# Minibinder edits against a glutathione-specific gamma-glutamylcyclotransferase

The target is glutathione-specific gamma-glutamylcyclotransferase from a Rhodospirillaceae bacterium.

Target sequence: MAREHWVFGYGSLMWQPDFPYVERRPALLTGWHRAHALYSTLSWGSAARPGLILTLVPGGECLGSVFRVAPGHWWRTQGYLRRREAAYRHILVPVHTRQGIVSALTFAADPRHPRYVGKQPLARGAMLVAQGEGRNGTSRGYLAGTISAIRGIGGQPEPALQRLQAKVGVIGKKIH

Starting binder sequence: MRRSMNSPDFIELLKDAAEMVFGGKDEEFGIAIFRVLVDADDVNKAAKAYLKKHGKKPLSKRARLDAEVAVRLLRKYLAK

Computed backbone of the complex, before any changes:
Amino acid sequence: MAREHWVFGYGSLMWQPDFPYVERRPALLTGWHRAHALYSTLSWGSAARPGLILTLVPGGECLGSVFRVAPGHWWRTQGYLRRREAAYRHILVPVHTRQGIVSALTFAADPRHPRYVGKQPLARGAMLVAQGEGRNGTSRGYLAGTISAIRGIGGQPEPALQRLQAKVGVIGKKIH
Amino acid sequence: MRRSMNSPDFIELLKDAAEMVFGGKDEEFGIAIFRVLVDADDVNKAAKAYLKKHGKKPLSKRARLDAEVAVRLLRKYLAK
Repeated sequence: MAREHWVFGYGSLMWQPDFPYVERRPALLTGWHRAHALYSTLSWGSAARPGLILTLVPGGECLGSVFRVAPGHWWRTQGYLRRREAAYRHILVPVHTRQGIVSALTFAADPRHPRYVGKQPLARGAMLVAQGEGRNGTSRGYLAGTISAIRGIGGQPEPALQRLQAKVGVIGKKIH
Repeated sequence: MRRSMNSPDFIELLKDAAEMVFGGKDEEFGIAIFRVLVDADDVNKAAKAYLKKHGKKPLSKRARLDAEVAVRLLRKYLAK
């Protein structure tokens, strides 16, 4: 095969890729970490119930999943991801798998995008995530799904994700 | 049965709301304003009036959105 097509997912792509793939591997991305730094106002939040979801920011590392897409599906998959991940910069990065390094498309923070808000204090992030609701689901579901996906590939969710989930849980328990 | 505005859980939610909108810089003020806002018909109008009364700058557009989110959660707690 003259060229392989890989996509690296670190958030909802890990548990809801919604594109055809022929292979999936646990993968470590160095030099970037995931952070709740993007408003969600359509998919995992809405104008009335805004949410907060993940993006990649420089520094650290990020354990996620890398998906190999067959050559015959790549054009359609790229079109889909261009729409789904429109709020991000699309970049090609090396990721480490047990079988070696692959070059993968992924979706990094775009500080110029109107919905990019940067890292948030715990209380603000948790308040947004606790009530964010959009057409694909809730920001709570996005966070829980991502944590479950990290654990499912043998990883440990980052301390920031664990603190956020704990605080979201405390808020949720109070309001139900 | 309606939940109490003096319960420890509600007070913690008020602290969270204060931190969300004011960054933890003036917790006592933040708690006080949210006790007013939770009962207001128009959250943004009430916040503007309260801030002006206390010599504070009006909220930014983003902070106004945050205040509405926080008030919604506080009201949800009170409605059992």

All structures and all effects of sequence changes described here are computational predictions, not measurements.

## Binder helix 4, positions 62 to 69

Round 1 introduces L65Q + V69I in helix 4, and the pair is predicted to stabilize the complex. Ile69 rests against target Pro50 and Gln131 as valine did, and its extra carbon may fill that space better. Gln65 grazes target Tyr39, where leucine had no consistent partner, while binder Arg62 leaves target Val117. Neither edit can be credited alone, and both enter the current lead.

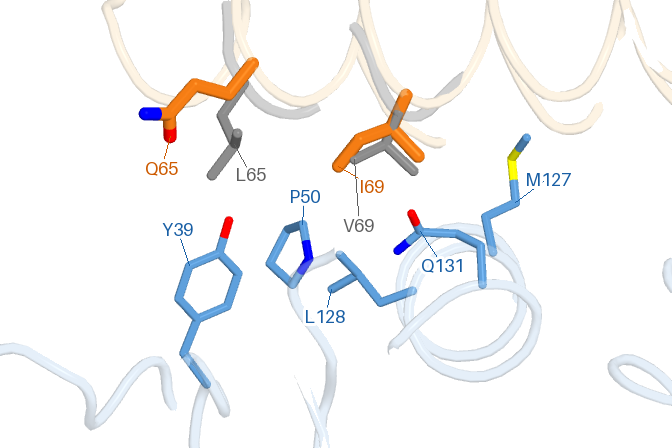
V69I and L65Q are shown near target Tyr39, Pro50 and Gln131, with old side chains in gray, new ones in orange and target residues in blue. Only one of the repeated predictions is pictured each time, with dashes for its possible hydrogen bonds; some don't hold up in repeat predictions, and the text doesn't count them.

In round 2, R62V makes the modelled interaction stronger. The helix 4 arginine lay against target Arg124, placing two positive charges together. Valine only brushes Arg124 and Tyr39 of the target, so the gain probably reflects relief of repulsion. The edit is kept.

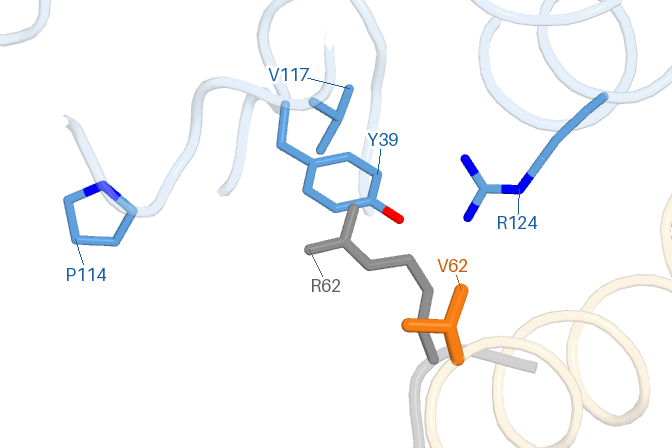
R62V is shown with target Tyr39, Val117 and Arg124.

## Binder helix 1 and a loop

Round 3 combines L13F + M20H in helix 1, a variant predicted to bind far more weakly. Leu13 touched target Lys174, and phenylalanine also reaches Met127, Ile171 and Ile175. His20 retains methionine's contacts with target Arg124 and Met127 but loses Leu128. Elsewhere, binder Asp9 forms a salt bridge with target Lys174, and binder Arg72 loses its hydrogen bond to the target Ala48 backbone. A bulky ring at 13 or a polar one at 20 could be responsible, and both edits are dropped.

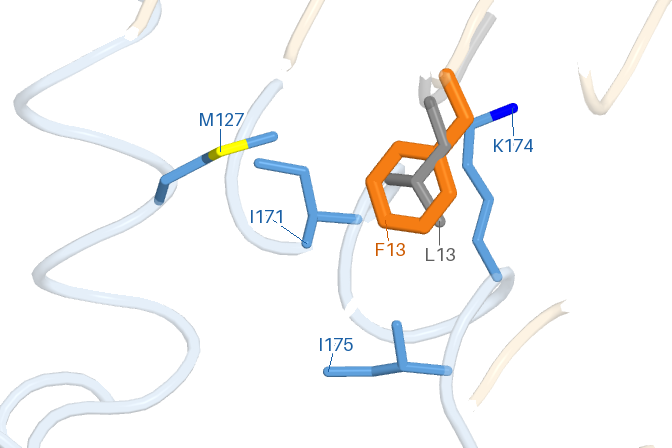
L13F is shown with target Met127, Ile171, Lys174 and Ile175.

K25E, the loop edit of round 4, is predicted to stabilize the complex. Neither lysine nor glutamate makes lasting contact with the target, so contacts do not explain the gain. A more negative binder may suit a site rich in lysine and arginine. Glu25 joins the current lead.

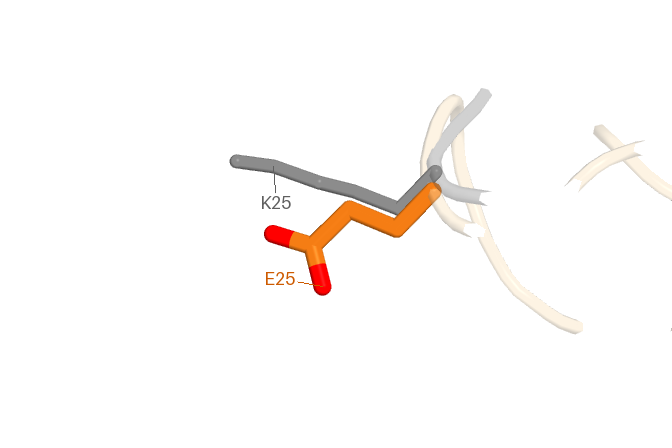
K25E is shown with no target residue close enough to draw.

## Binder helix 4, positions 69 to 77

Round 5 tests Y77R in helix 4, and the modelled interaction is essentially unchanged. Arginine lies against target Lys174 as tyrosine did and adds a hydrogen bond to its backbone. Binder Lys80 gains a bond to the target Lys173 backbone, but binder Arg3 loses its own to Lys174. These changes may offset one another, and Tyr77 stays.

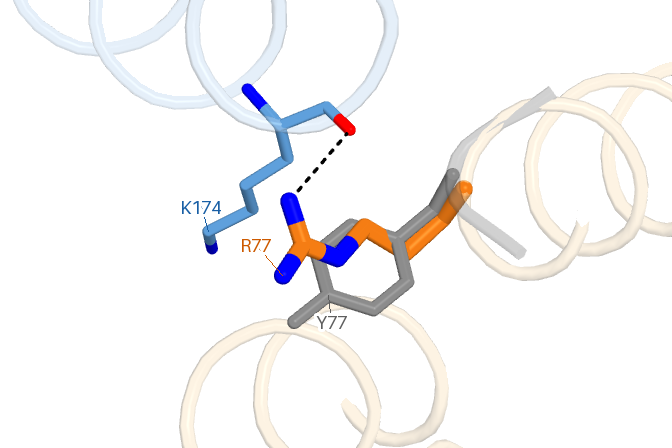
Y77R is shown with target Lys174.

L73K, in round 6, is predicted to destabilize the complex severely. Leu73 of helix 4 nestles against target Met127, Gln131 and Ile175, whereas the lysine variant cannot be placed reliably on the target. Burying a charge in this largely nonpolar patch is probably costly. The edit is discarded.

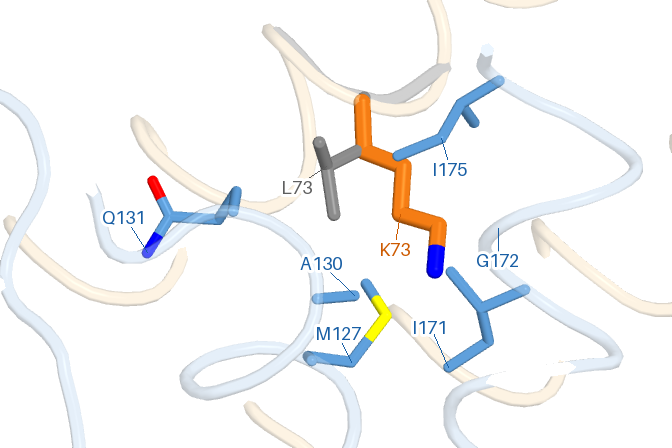
L73K, laid onto the earlier design's pose, is shown with target Met127, Gln131 and Ile175.

With K76V in round 7, the design is predicted to bind more weakly. Lys76 of helix 4 only skimmed target Ile175 and His176, and valine settles more firmly on Ile175. Binder Arg72 now leans on target Arg49, but binder Arg3 and Arg72 lose their hydrogen bonds to the target backbone. Those losses may outweigh the added nonpolar contact, and lysine is retained.

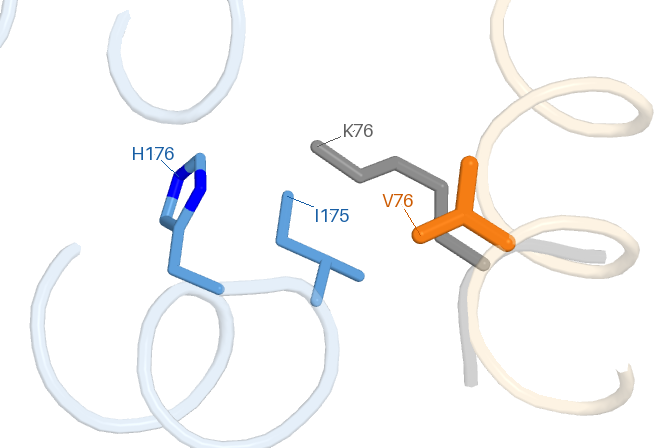
K76V is shown with target Ile175 and His176.

Round 8 makes I69N, and the modelled interaction gets much weaker. Isoleucine in helix 4 covered target Pro50 and Gln131, while asparagine yields no dependable arrangement of the complex. Since both valine and isoleucine are accommodated, this position appears to need a nonpolar side chain against the proline ring. Ile69 remains.

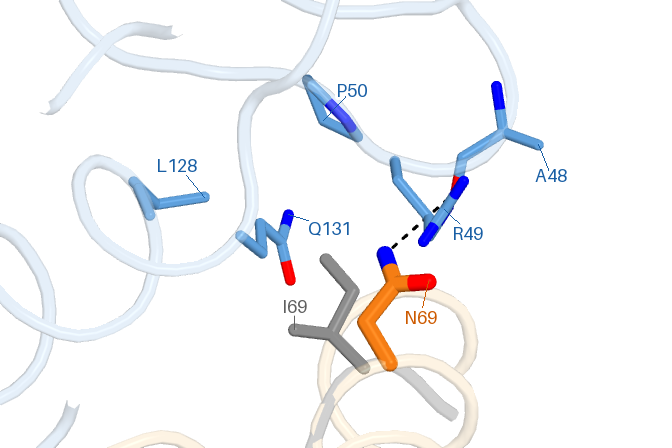
I69N is shown with target Pro50, Leu128 and Gln131.

## Acidic positions in binder helices 1 and 4

D16Q, the helix 1 edit of round 9, is predicted to destabilize the complex. Aspartate formed a salt bridge with target Lys167, and neutral glutamine lies against Ile171 instead. Binder Asp9 and Glu12 make new interactions with target Lys174, as does binder Lys76 with target Ile175, but these apparently fail to replace the lost charge pair. The current lead keeps Asp16.

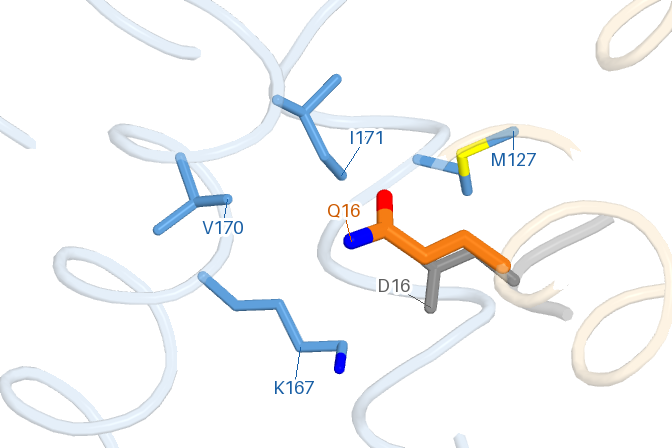
D16Q is shown with target Lys167 and Ile171.

In round 10, the D66S variant is predicted to bind much more weakly. Asp66 of helix 4 sits against target Arg124 and forms a salt bridge with it. Serine is shorter and uncharged, and the binder's position becomes uncertain, suggesting that this pairing anchors the helix. The edit is not adopted.

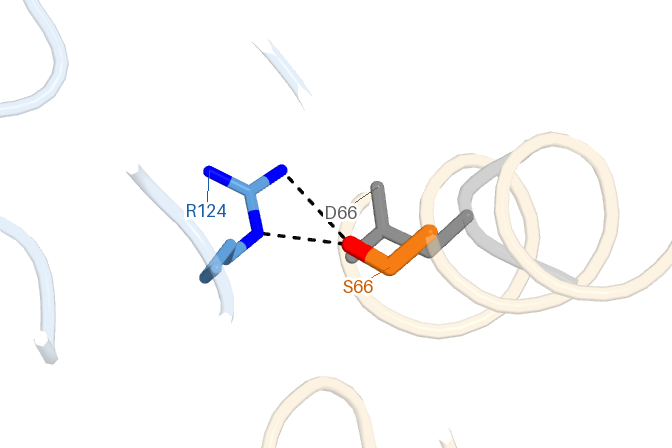
D66S is shown with target Arg124.

## Contacts with target Met127 and the C-terminal segment

Round 11 pairs D9S + L73N, which together are predicted to destabilize the complex greatly. Asp9 in helix 1 lay against target Lys174, and Leu73 in helix 4 against Met127, Gln131 and Ile175. The variant has no reliable placement. A polar residue at 73 is a plausible cause, given the lysine result, but D9S may contribute. Neither edit is kept.

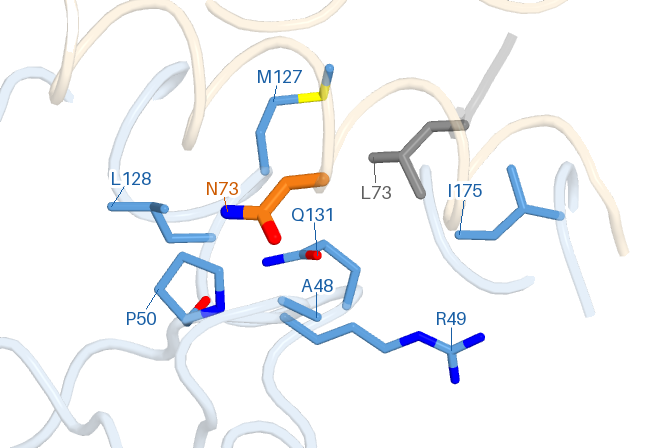
L73N, laid onto the earlier design's pose, is shown with target Met127, Gln131 and Ile175.

The modelled interaction gets stronger with L73V in round 12. Valine keeps leucine's contacts with target Met127, Gln131 and Ile175. Binder Lys76 now rests on target Ile175 and hydrogen bonds to His176, although binder Arg72 loses its bond to target Gln131. A smaller side chain that is still nonpolar may let helix 4 seat more comfortably. Val73 enters the current lead.

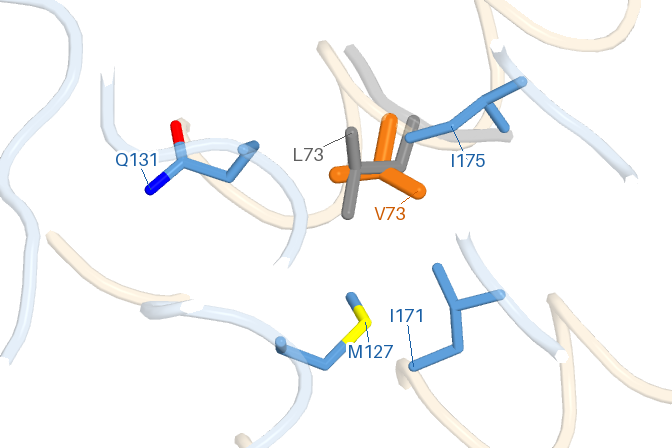
L73V is shown with target Met127, Gln131 and Ile175.

## Contacts with target Arg124 and Lys174

Round 13 introduces D66E in helix 4 and is predicted to destabilize the complex sharply. Glutamate preserves both the close contact and the salt bridge with target Arg124, so the contacts do not account for the loss. Its extra methylene may impose an awkward geometry. Aspartate stays.

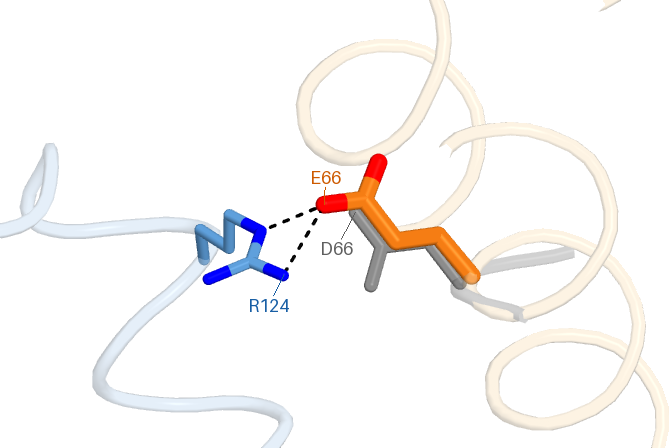
D66E is shown with target Arg124.

With D66N in round 14, the binder is predicted to bind far more weakly. Asparagine is about the size of aspartate but uncharged, and it makes only glancing contact with target Arg124, without a salt bridge. Binder Lys76 also approaches the similarly charged target Arg49. Alongside the serine and glutamate results, this suggests that both charge and length matter at 66. The edit is dropped.

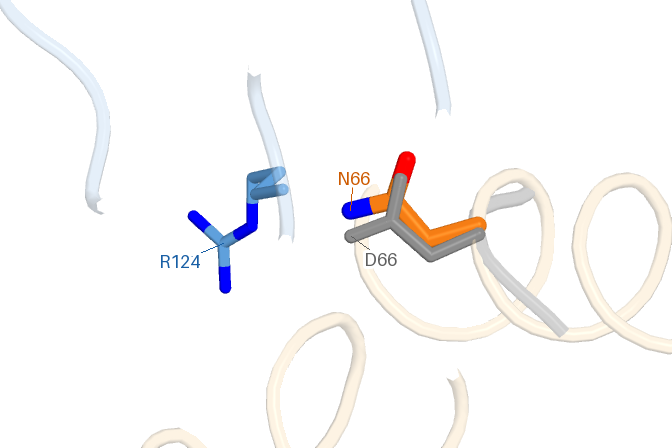
D66N is shown with target Arg124.

Round 15 combines R3M + L13F, and the modelled interaction becomes much weaker. Met3, in the N-terminal loop, loses arginine's hydrogen bond to the target Lys174 backbone, while Phe13 in helix 1 adds target Ile171 to leucine's Lys174 contact. Binder Asp9 gains a salt bridge with target Lys174. Binder Arg72 regains its bond to target Gln131 but nears the positive Arg49, and binder Lys76 loses its bond to target His176. Phe13 appears in two unfavorable pairs but is never tested alone, so its role remains uncertain. Both edits are discarded.

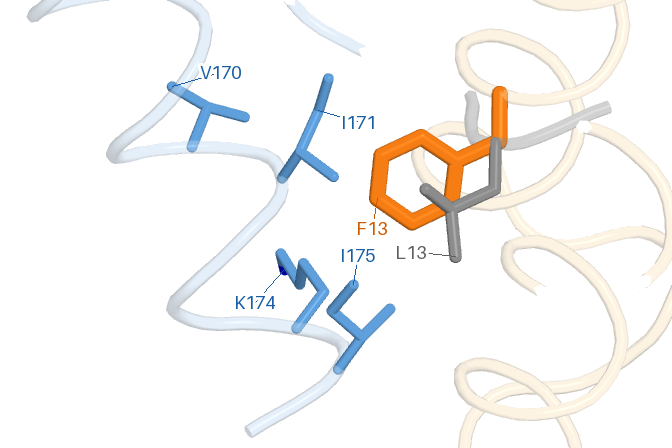
L13F is shown with target Ile171, Lys174 and Ile175.

## The complete interface

The best design overall comes from round 12 and carries K25E + R62V + L65Q + V69I + L73V. It is predicted to bind far more tightly than the starting binder, with a confidently modelled interface.

Final binder sequence: MRRSMNSPDFIELLKDAAEMVFGGEDEEFGIAIFRVLVDADDVNKAAKAYLKKHGKKPLSKVARQDAEIAVRVLRKYLAK

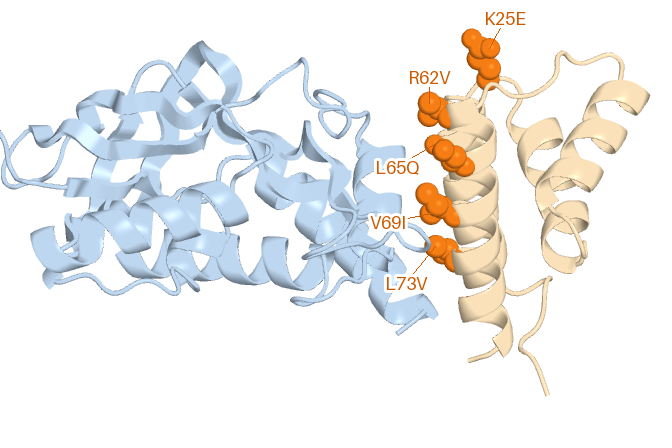
The final complex shows the target in pale blue and the binder in pale orange, with side chains that differ from the start as orange spheres.

The predictions favor a nonpolar center on binder helix 4, with Ile69 against target Pro50 and Gln131 and a compact Val73 against target Met127, Gln131 and Ile175. They also favor aspartates facing the target's positive charges, Asp66 at Arg124 and Asp16 at Lys167. Position 66 accepts none of the replacements tried, even glutamate.

In helix 1, the best model retains Met20 on target Arg124, Met127 and Leu128, and Leu13 on target Lys174, though neither is tested alone. Binder Lys76 is preferred to valine and, in that model, reaches target Glu133, Ile175 and His176. Position 77 accepts tyrosine or arginine, and glutamate is favored over lysine at 25, away from the interface.

The predictions argue against polar or charged side chains at binder positions 69 and 73, against neutralizing Asp16 or Asp66, and against arginine at 62, beside target Arg124. More tentatively, they discourage phenylalanine at 13.